# Design review: a minibinder for an Asgard Roadblock/LAMTOR2 protein

The target is a Roadblock/LAMTOR2 domain-containing protein from the Asgard group.

Target sequence: MGKVEDVKEILEQLEKRASDIVGTAVIRTNGLVVTSAFPDETNERMIAAMSAALLGTSKRTAEALYNGNFKSLNLELDQGNMFLISAGPVILVAITTQEPNVGLLTLEMEESSKKIRKIFEEVD

Starting binder sequence: SLNFNLTPKQKRSMVRGYKKLYKGEQKAYAKFLKQYKEAKKAGDKKRAKKAKGLVIDVEATMMAIETMIEALQK

Predicted complex (target, then binder):
């Protein structure tokens, strides 16, 4: 089974476990989508590009403040959240409803990111 | 809905914002490239590896911003 199919299954299970999630994607740092699980008619390309741009600013901040690396970001908006978390060479993105259960969201995103990281760190 | 219905005015405003971010990334690119060249000249392999990683990260961000701008201007 290919890596993309394994990651897609992880995304589907994540969405089942965290009901506040509207959709998810795994993206490369340049904004290209590896795979996703969004409703039909979602502009996934725009979501991925916005996420990658925000990630870039976050990485500059991490370097400037701590000479460190990006780990995660939860952007809270009046209509929902965008959650980004590092998963090795890729980024796990979640879009949520308004005022999600942040504790559950964080735990599920962390667990899924570890699974995704393992897939991308395995020898082909 | 996640399908975005942007007016031409909203698109132009977003393009302006992303172009400003892109210029900031260009400055970071130049800074990290200089750090890489200095580390290489000094024979400091650890510092050179870190600086190279920063250059690659900035290149990826610049590509993402270019893609967004192109999508908004089509």
């Amino acid at each position: 089974m290919g890596k993309v199919e394994d990651v897609k299954e992880i995304l589907e299970q994540l969405e089942k476990r965290a009901s506040d999630i509207v959709g998810t994607a795994v993206i490369r740092t340049n904004g290209l989508v590896v795979t996703s699980a969004f409703p039909d008619e979602t502009n996934e390309r725009m979501i991925a590009a916005m996420s990658a741009a925000l990630l870039g600013t976050s990485k500059r901040t991490a370097e400037a403040l701590y000479n460190g690396n990006f780990k995660s970001l939860n952007l809270e908006l009046d209509q929902g959240n965008m959650f980004l978390i590092s998963a090795g060479p890729v980024i796990l993105v979640a879009i949520t409803t308004q005022e999600p259960n942040v504790g559950l969201l964080t735990l599920e995103m962390e667990e899924s990111s570890k699974k995704i990281r393992k897939i991308f760190e395995e020898v082909d | 809905s996640l399908n975005f219905n942007l007016t031409p005015k909203q698109k132009r405003s977003m393009v302006r914002g992303y172009k400003k971010l892109y210029k900031g990334e260009q400055k970071a690119y130049a800074k990290f490239l200089k750090q890489y060249k200095e580390a290489k000249k000094a024979g400091d392999k650890k510092r050179a590896k870190k600086a190279k990683g920063l250059v690659i990260d900035v290149e990826a961000t610049m590509m993402a911003i270019e893609t967004m701008i192109e999508a908004l201007q089509k």

All structures and binding effects described here come from computation, not experiment.

## 1. L6Y/E25K/A64T

The starting design is the first parent. Its Leu6 grazes target Met46, its Glu25 forms a salt bridge with target Arg60, and its Ala64 rests against target Asn30 and Ala52. The replacements are predicted to diminish binding sharply, so the parent stays. The model cannot place the variant reliably, but lysine may repel the arginine, and threonine may crowd a site that fits alanine.

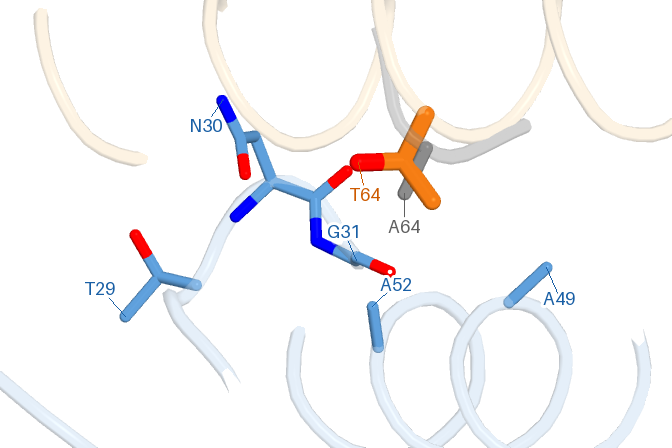
A64T overlaid on the parent's pose near target Asn30 and Ala52, with the old side chain gray, the new one orange and target residues blue. These views use one predicted model apiece and draw its polar contacts as dashes; the text counts only contacts that most of the models share.

## 2. F4M/A60D

Binder Phe4, in the N-terminal loop, lies against target Asn43, Met46, Ile47 and Met50, while binder Ala60, in helix 2, meets target Thr29 and Asn30. The modelled interface deteriorates, and the pair is dropped. No dependable pose emerges. Losing an aromatic ring from a hydrophobic patch is a plausible cost, though neither replacement is tested alone.

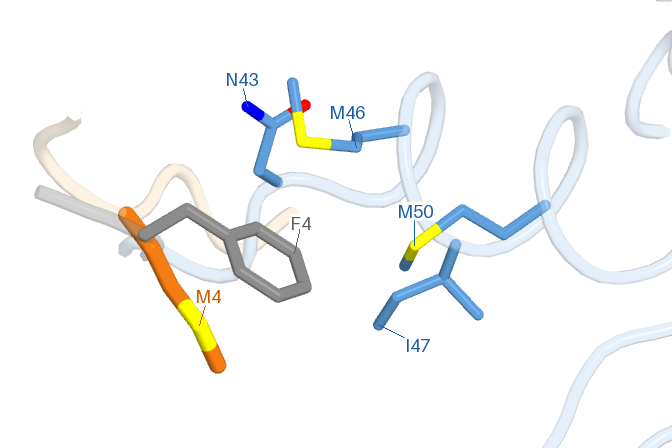
F4M overlaid on the parent's pose beside target Asn43, Met46, Ile47 and Met50.

## 3. E25K/I65W

Binder Glu25, in helix 1, pairs with target Arg60, and binder Ile65 brushes target Ala53. This variant is far less likely to bind, by the model, and is set aside. Its placement is uncertain. The charge reversal shared with step 1 suggests repulsion from the arginine, although the bulky tryptophan could also interfere.

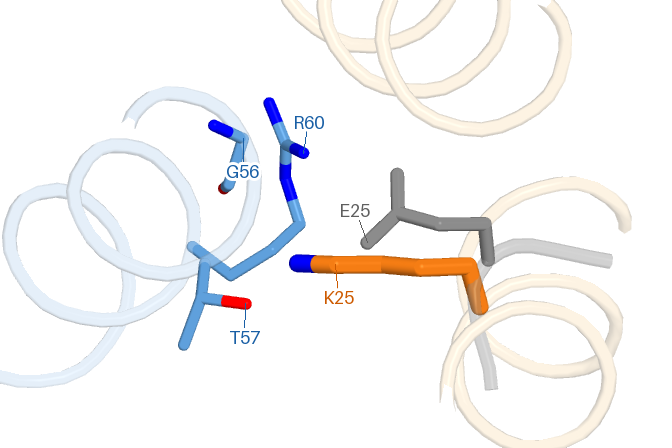
E25K overlaid on the parent's pose near target Gly56, Thr57 and Arg60.

## 4. F4H/L6I

In the binder's loop, Phe4 covers the hydrophobic patch around target Met46, and Leu6 just reaches its edge. The modelled interaction gets weaker, so the parent is kept. The new contacts cannot be assigned, but histidine, smaller and more polar than phenylalanine, probably suits that surface less well.

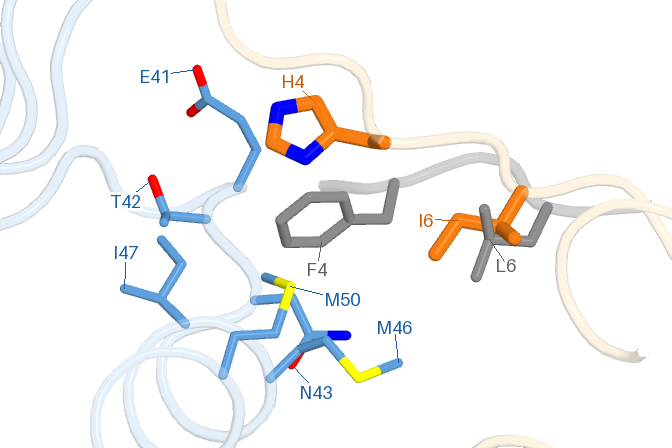
F4H/L6I beside target Asn43, Met46, Ile47 and Met50.

## 5. N3S/M68W

Binder Asn3 skims target Glu41 and Asn43, while binder Met68 nestles among target Met46, Ala49 and Met50. The replacements are expected to reduce affinity and are not retained. The model settles on no clear binding mode. Tryptophan may be too large to fit between the binder and target helices.

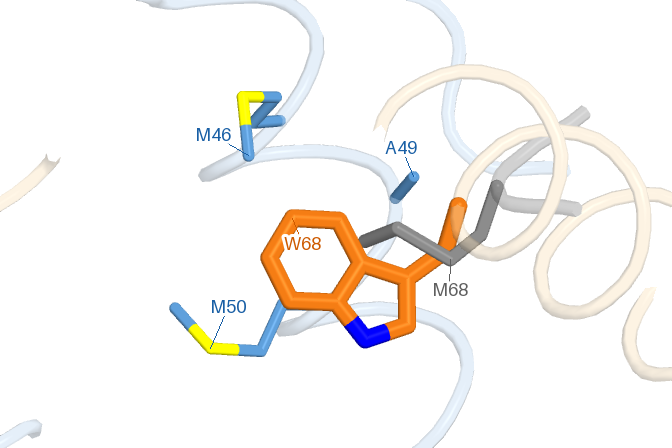
M68W with target Met46, Ala49 and Met50.

## 6. A60D/M68I

Binder Ala60 faces the target loop at Thr29 and Asn30, and binder Met68 contacts target Met46, Ala49 and Met50. Together, the replacements are predicted to boost binding greatly, and this variant becomes the parent.

Binder Asp60 keeps the loop contacts and adds a hydrogen bond to target Thr29, while binder Ile68 covers the same residues as methionine with a less flexible side chain. Either could explain the gain. Packing also shifts elsewhere: binder Met63 now meets target Asn30 and binder Thr67 meets target Ala49, while binder Tyr18 eases off target Ala53. Since A60D also appears in step 2, F4M looks the likelier liability there.

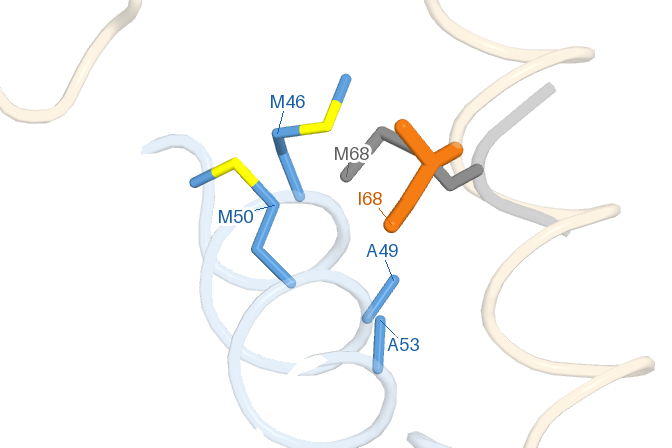
M68I with target Met46, Ala49, Met50 and Ala53.

## 7. D57S/A71E

Binder Asp57 forms a salt bridge with target Lys59, whereas binder Ala71 scarcely reaches target Arg45 and Met46. The modelled interface improves, and both replacements carry forward. Binder Glu71 lies along target Arg45 and Met46, forming a salt bridge to the arginine and a hydrogen bond to target Asn43. These gains seem to outweigh the salt bridge that binder Ser57 gives up.

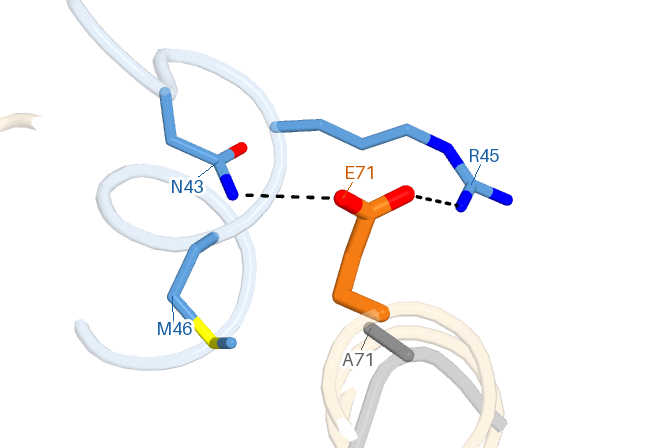
A71E with target Asn43, Arg45 and Met46.

## 8. D60T/E70R

Binder Asp60 hydrogen-bonds to target Thr29, and binder Glu70 pairs with target Arg45. The modelled interaction gets much weaker, leaving the parent in place. Binder Thr60 makes only glancing contact with the target loop, and binder Arg70 finds no stable partner. Losing both polar interactions probably matters, as may the added positive charge near target Arg45.

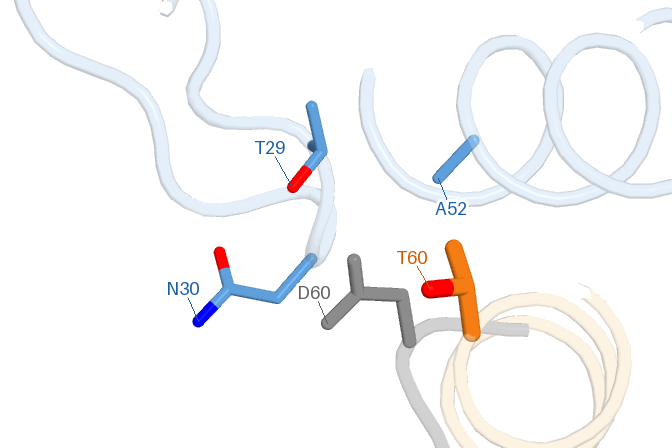
D60T with target Thr29, Asn30 and Ala52.

## 9. N3S/S57N/E70D

Binder Asn3 lightly touches target Glu41 and Asn43, binder Ser57 sits loosely by target Gly56, Lys59 and Arg60, and binder Glu70 bridges to target Arg45. The combination is expected to enhance affinity and becomes the parent.

Binder Asn57 hydrogen-bonds to target Arg60 and to the backbone of target Gly56, where the lack of a side chain leaves room to approach. Binder Lys50 also gains a hydrogen bond to target Asn67. These bonds are the likeliest benefit, since binder Ser3 stays peripheral and the shorter binder Asp70 loses the salt bridge.

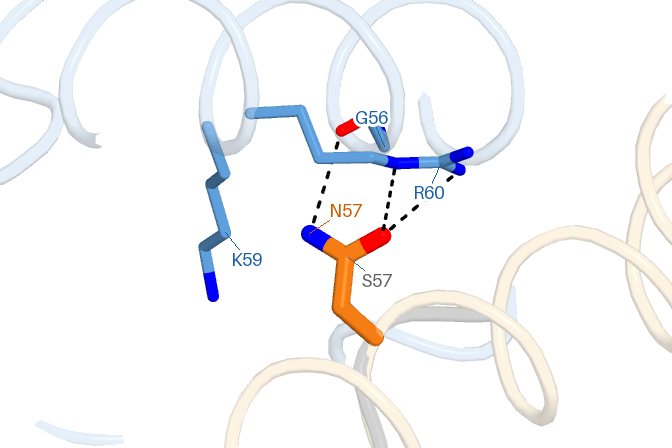
S57N with target Gly56, Lys59 and Arg60.

## 10. Y18F/D60P

Binder Tyr18 grazes target Met50, and binder Asp60 holds its hydrogen bond to target Thr29. By the model, the variant is much less likely to bind, and it is discarded. Binder Phe18 has no lasting contact. Binder Pro60 touches target Asn30 but cannot supply the hydrogen bond. It may also distort helix 2, which would explain why binder Asn57 and Thr61 lose their bonds to target Arg60.

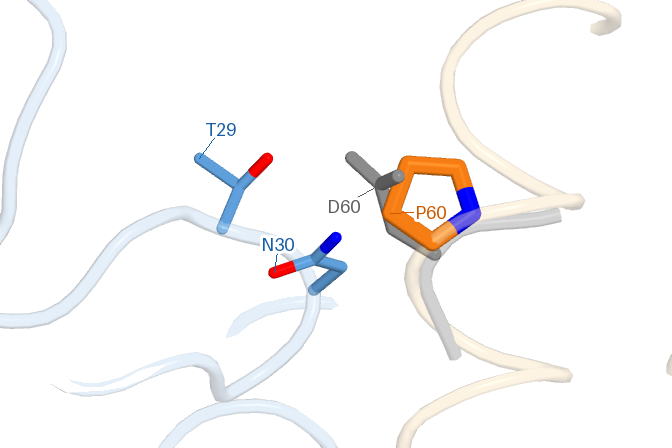
D60P with target Thr29 and Asn30.

## 11. V58Q/D60L

Binder Val58 brushes target Arg60, while binder Asp60 engages target Thr29 and Asn30. The modelled interface deteriorates severely, so the parent stands. Binder Gln58 gains a hydrogen bond to target Arg60, but binder Asn57 and Thr61 lose theirs. Binder Leu60 rests on target Asn30 with no bond to target Thr29. With steps 8 and 10, this suggests that the polar loop prefers aspartate's short carboxylate.

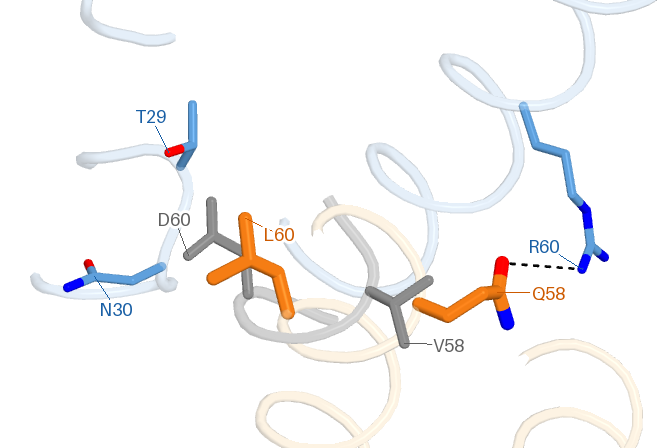
V58Q/D60L with target Thr29, Asn30 and Arg60.

## 12. K9E/M63E/D70E

Binder Lys9 has no regular partner, binder Met63 leans on target Asn30, and binder Asp70 just reaches target Arg45. Predicted binding is essentially unchanged, and the parent is kept. Binder Glu63 hydrogen-bonds to target Asn30, and binder Glu70 restores the salt bridge to target Arg45. The contacts do not explain the flat result, though the cost of stripping water from charged groups may offset them.

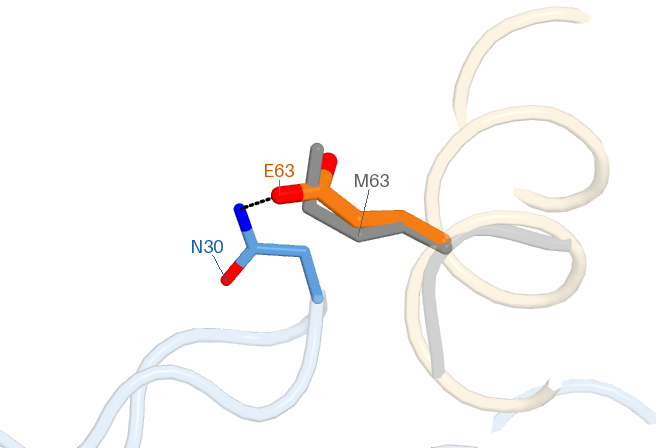
M63E with target Asn30.

## 13. K50S/L72V

Binder Lys50 forms a salt bridge with target Glu63 and a hydrogen bond with target Asn67, and binder Leu72 touches target Met46. Expected affinity stays about level, so neither replacement is adopted. Binder Val72 keeps the methionine contact, while binder Ser50 loses both polar bonds. Those bonds may contribute little because they lie at the rim of the interface.

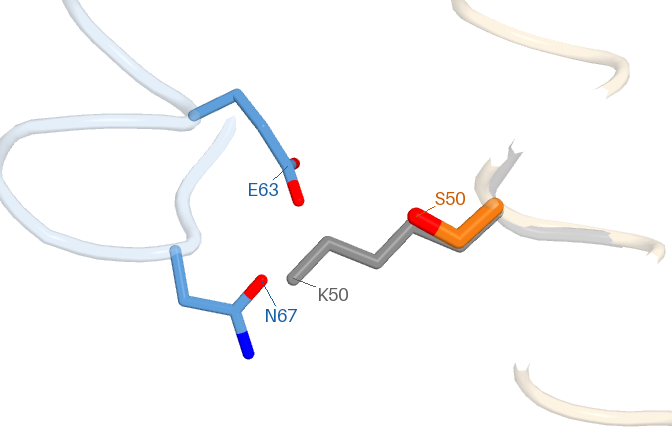
K50S with target Glu63 and Asn67.

## 14. E25Q/I65M/I68T

Binder Glu25 pairs with target Arg60, binder Ile65 skims target Ala53, and binder Ile68 sits among target Met46, Ala49 and Met50. The set is predicted to diminish binding greatly and is dropped. There is no trustworthy pose to inspect. Glutamine removes the charge facing the arginine, and threonine brings a hydroxyl to a hydrophobic patch, so either could be responsible.

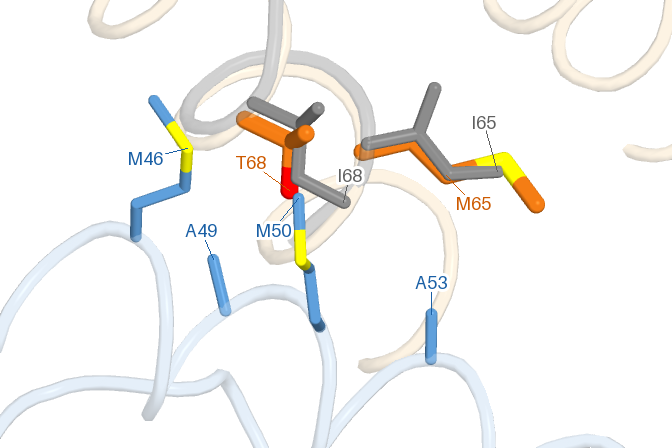
I65M/I68T with target Met46, Ala49, Met50 and Ala53.

## 15. F4L/I65L/T67D

Binder Phe4 spans target Asn43, Met46, Ile47 and Met50. Binder Ile65 grazes target Ala53, and binder Thr67 lies against target Arg45 and Ala49. The modelled interaction gets far weaker, and the parent remains.

Binder Leu4 retains only target Met46, and binder Leu2 loses its backbone hydrogen bond to target Asn43. Binder Asp67 gains a salt bridge to target Arg45 but leaves target Ala49, while binder Leu65 stays marginal. The new charge pair apparently cannot make up for the lost packing.

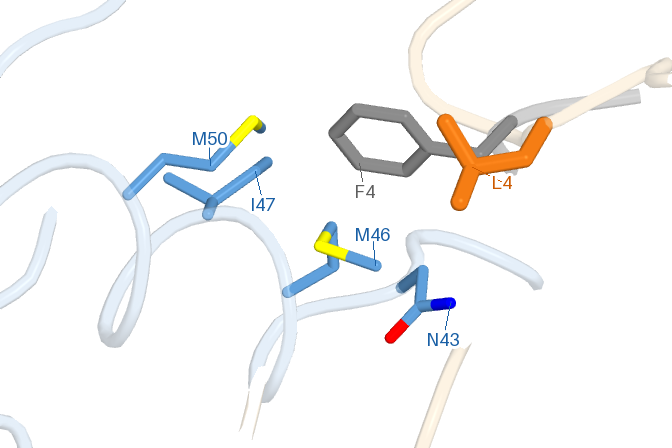
F4L with target Asn43, Met46, Ile47 and Met50.

## 16. T7S/A28L

Binder Thr7 makes no persistent contact, and binder Ala28 sits at the fringe of target Arg60. The model finds the variant about as likely to bind as the parent, which is retained. Binder Ser7 remains free, and binder Leu28 still only brushes the arginine, while binder Phe32 loses its packing there. Extra bulk appears to add nothing at this edge.

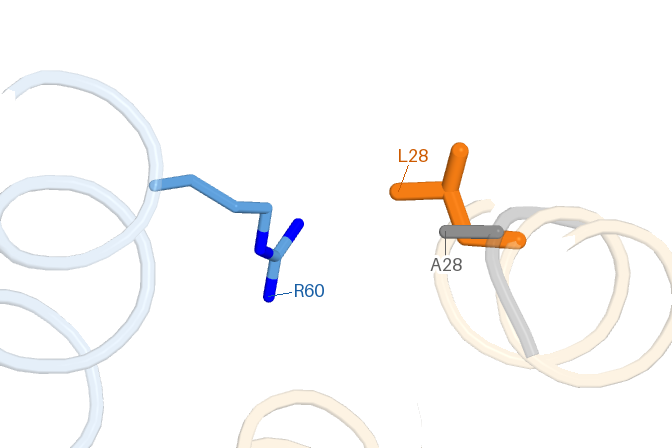
A28L with target Arg60.

## 17. L54Q/L72I

Binder Leu54 lightly touches target Arg60 and Glu63, and binder Leu72 rests on target Met46. The modelled interface neither improves nor deteriorates appreciably, so the parent stays. Both new side chains make only faint contact. Binder Asn57 gains packing against target Lys59, but it and binder Thr61 lose their hydrogen bonds to target Arg60. Losing those bonds is therefore unlikely to explain steps 10 and 11 by itself.

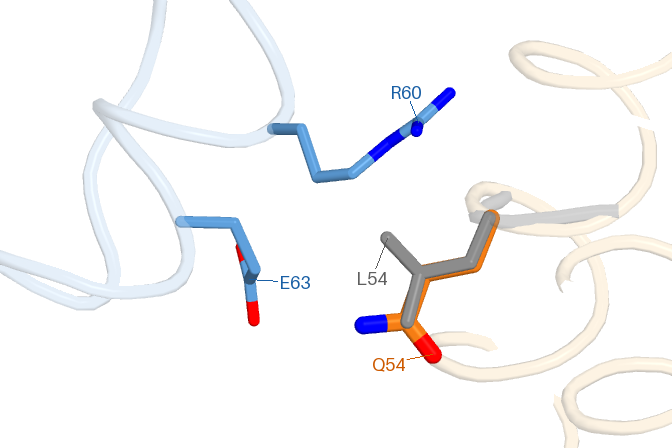
L54Q with target Arg60 and Glu63.

## 18. F4L/K74L

Binder Phe4 covers the target's methionine-rich patch, and the binder's terminal Lys74 lies near the similarly charged target Arg45. The pair is expected to reduce affinity and is not kept. Binder Leu74 removes the unfavorable charge but finds no partner. As in step 15, binder Leu4 holds only target Met46, and the backbone bond from binder Leu2 to target Asn43 disappears. This recurrence suggests that phenylalanine both fills the patch and positions the loop.

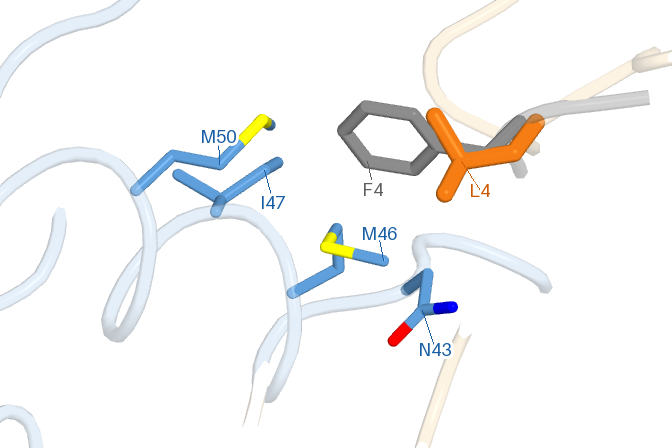
F4L beside target Asn43, Met46, Ile47 and Met50.

## The best design

The best design is the variant from step 9, which differs from the start by N3S/D57N/A60D/M68I/E70D/A71E and is predicted to bind far more strongly.

Final binder sequence: SLSFNLTPKQKRSMVRGYKKLYKGEQKAYAKFLKQYKEAKKAGDKKRAKKAKGLVINVEDTMMAIETIIDELQK

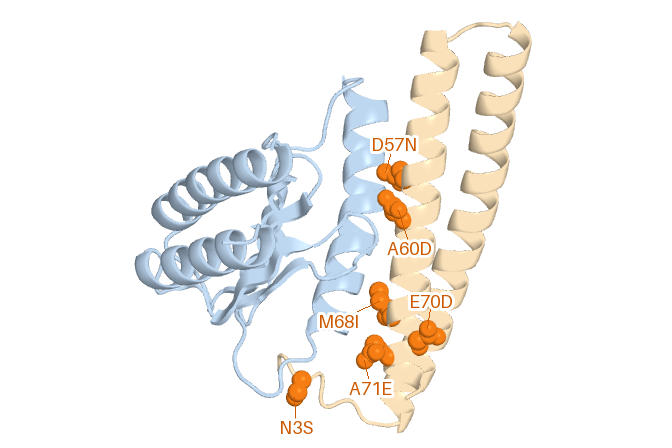
The whole final complex, with the target pale blue, the binder pale orange and side chains that differ from the start as orange spheres.

## What this target wants from a binder

Every step combines replacements, so preferences at single positions are inferences. The predictions favor close hydrophobic cover of target Met46, Ile47, Ala49 and Met50. Binder Phe4 supplies an aromatic ring, binder Ile68 a compact nonpolar side chain, and binder Ala64 a small one against the target helix. Binder Leu2 adds packing and a backbone bond to target Asn43.

Around that patch, the predictions favor matched polar groups: binder Asp60 for target Thr29, binder Asn57 for the backbone of target Gly56, and the binder's acidic Glu25 and Glu71 for target Arg60 and Arg45, respectively. Binder positions 7, 9, 28, 50, 54, 63 and 72 appear tolerant of the replacements tried.

On the binder, the predictions argue against methionine, histidine or leucine at 4, lysine or glutamine at 25, threonine, proline or leucine at 60, and tryptophan or threonine at 68. They favor keeping the hydrophobic cover and the bond to target Thr29 over adding polar contacts at the rim.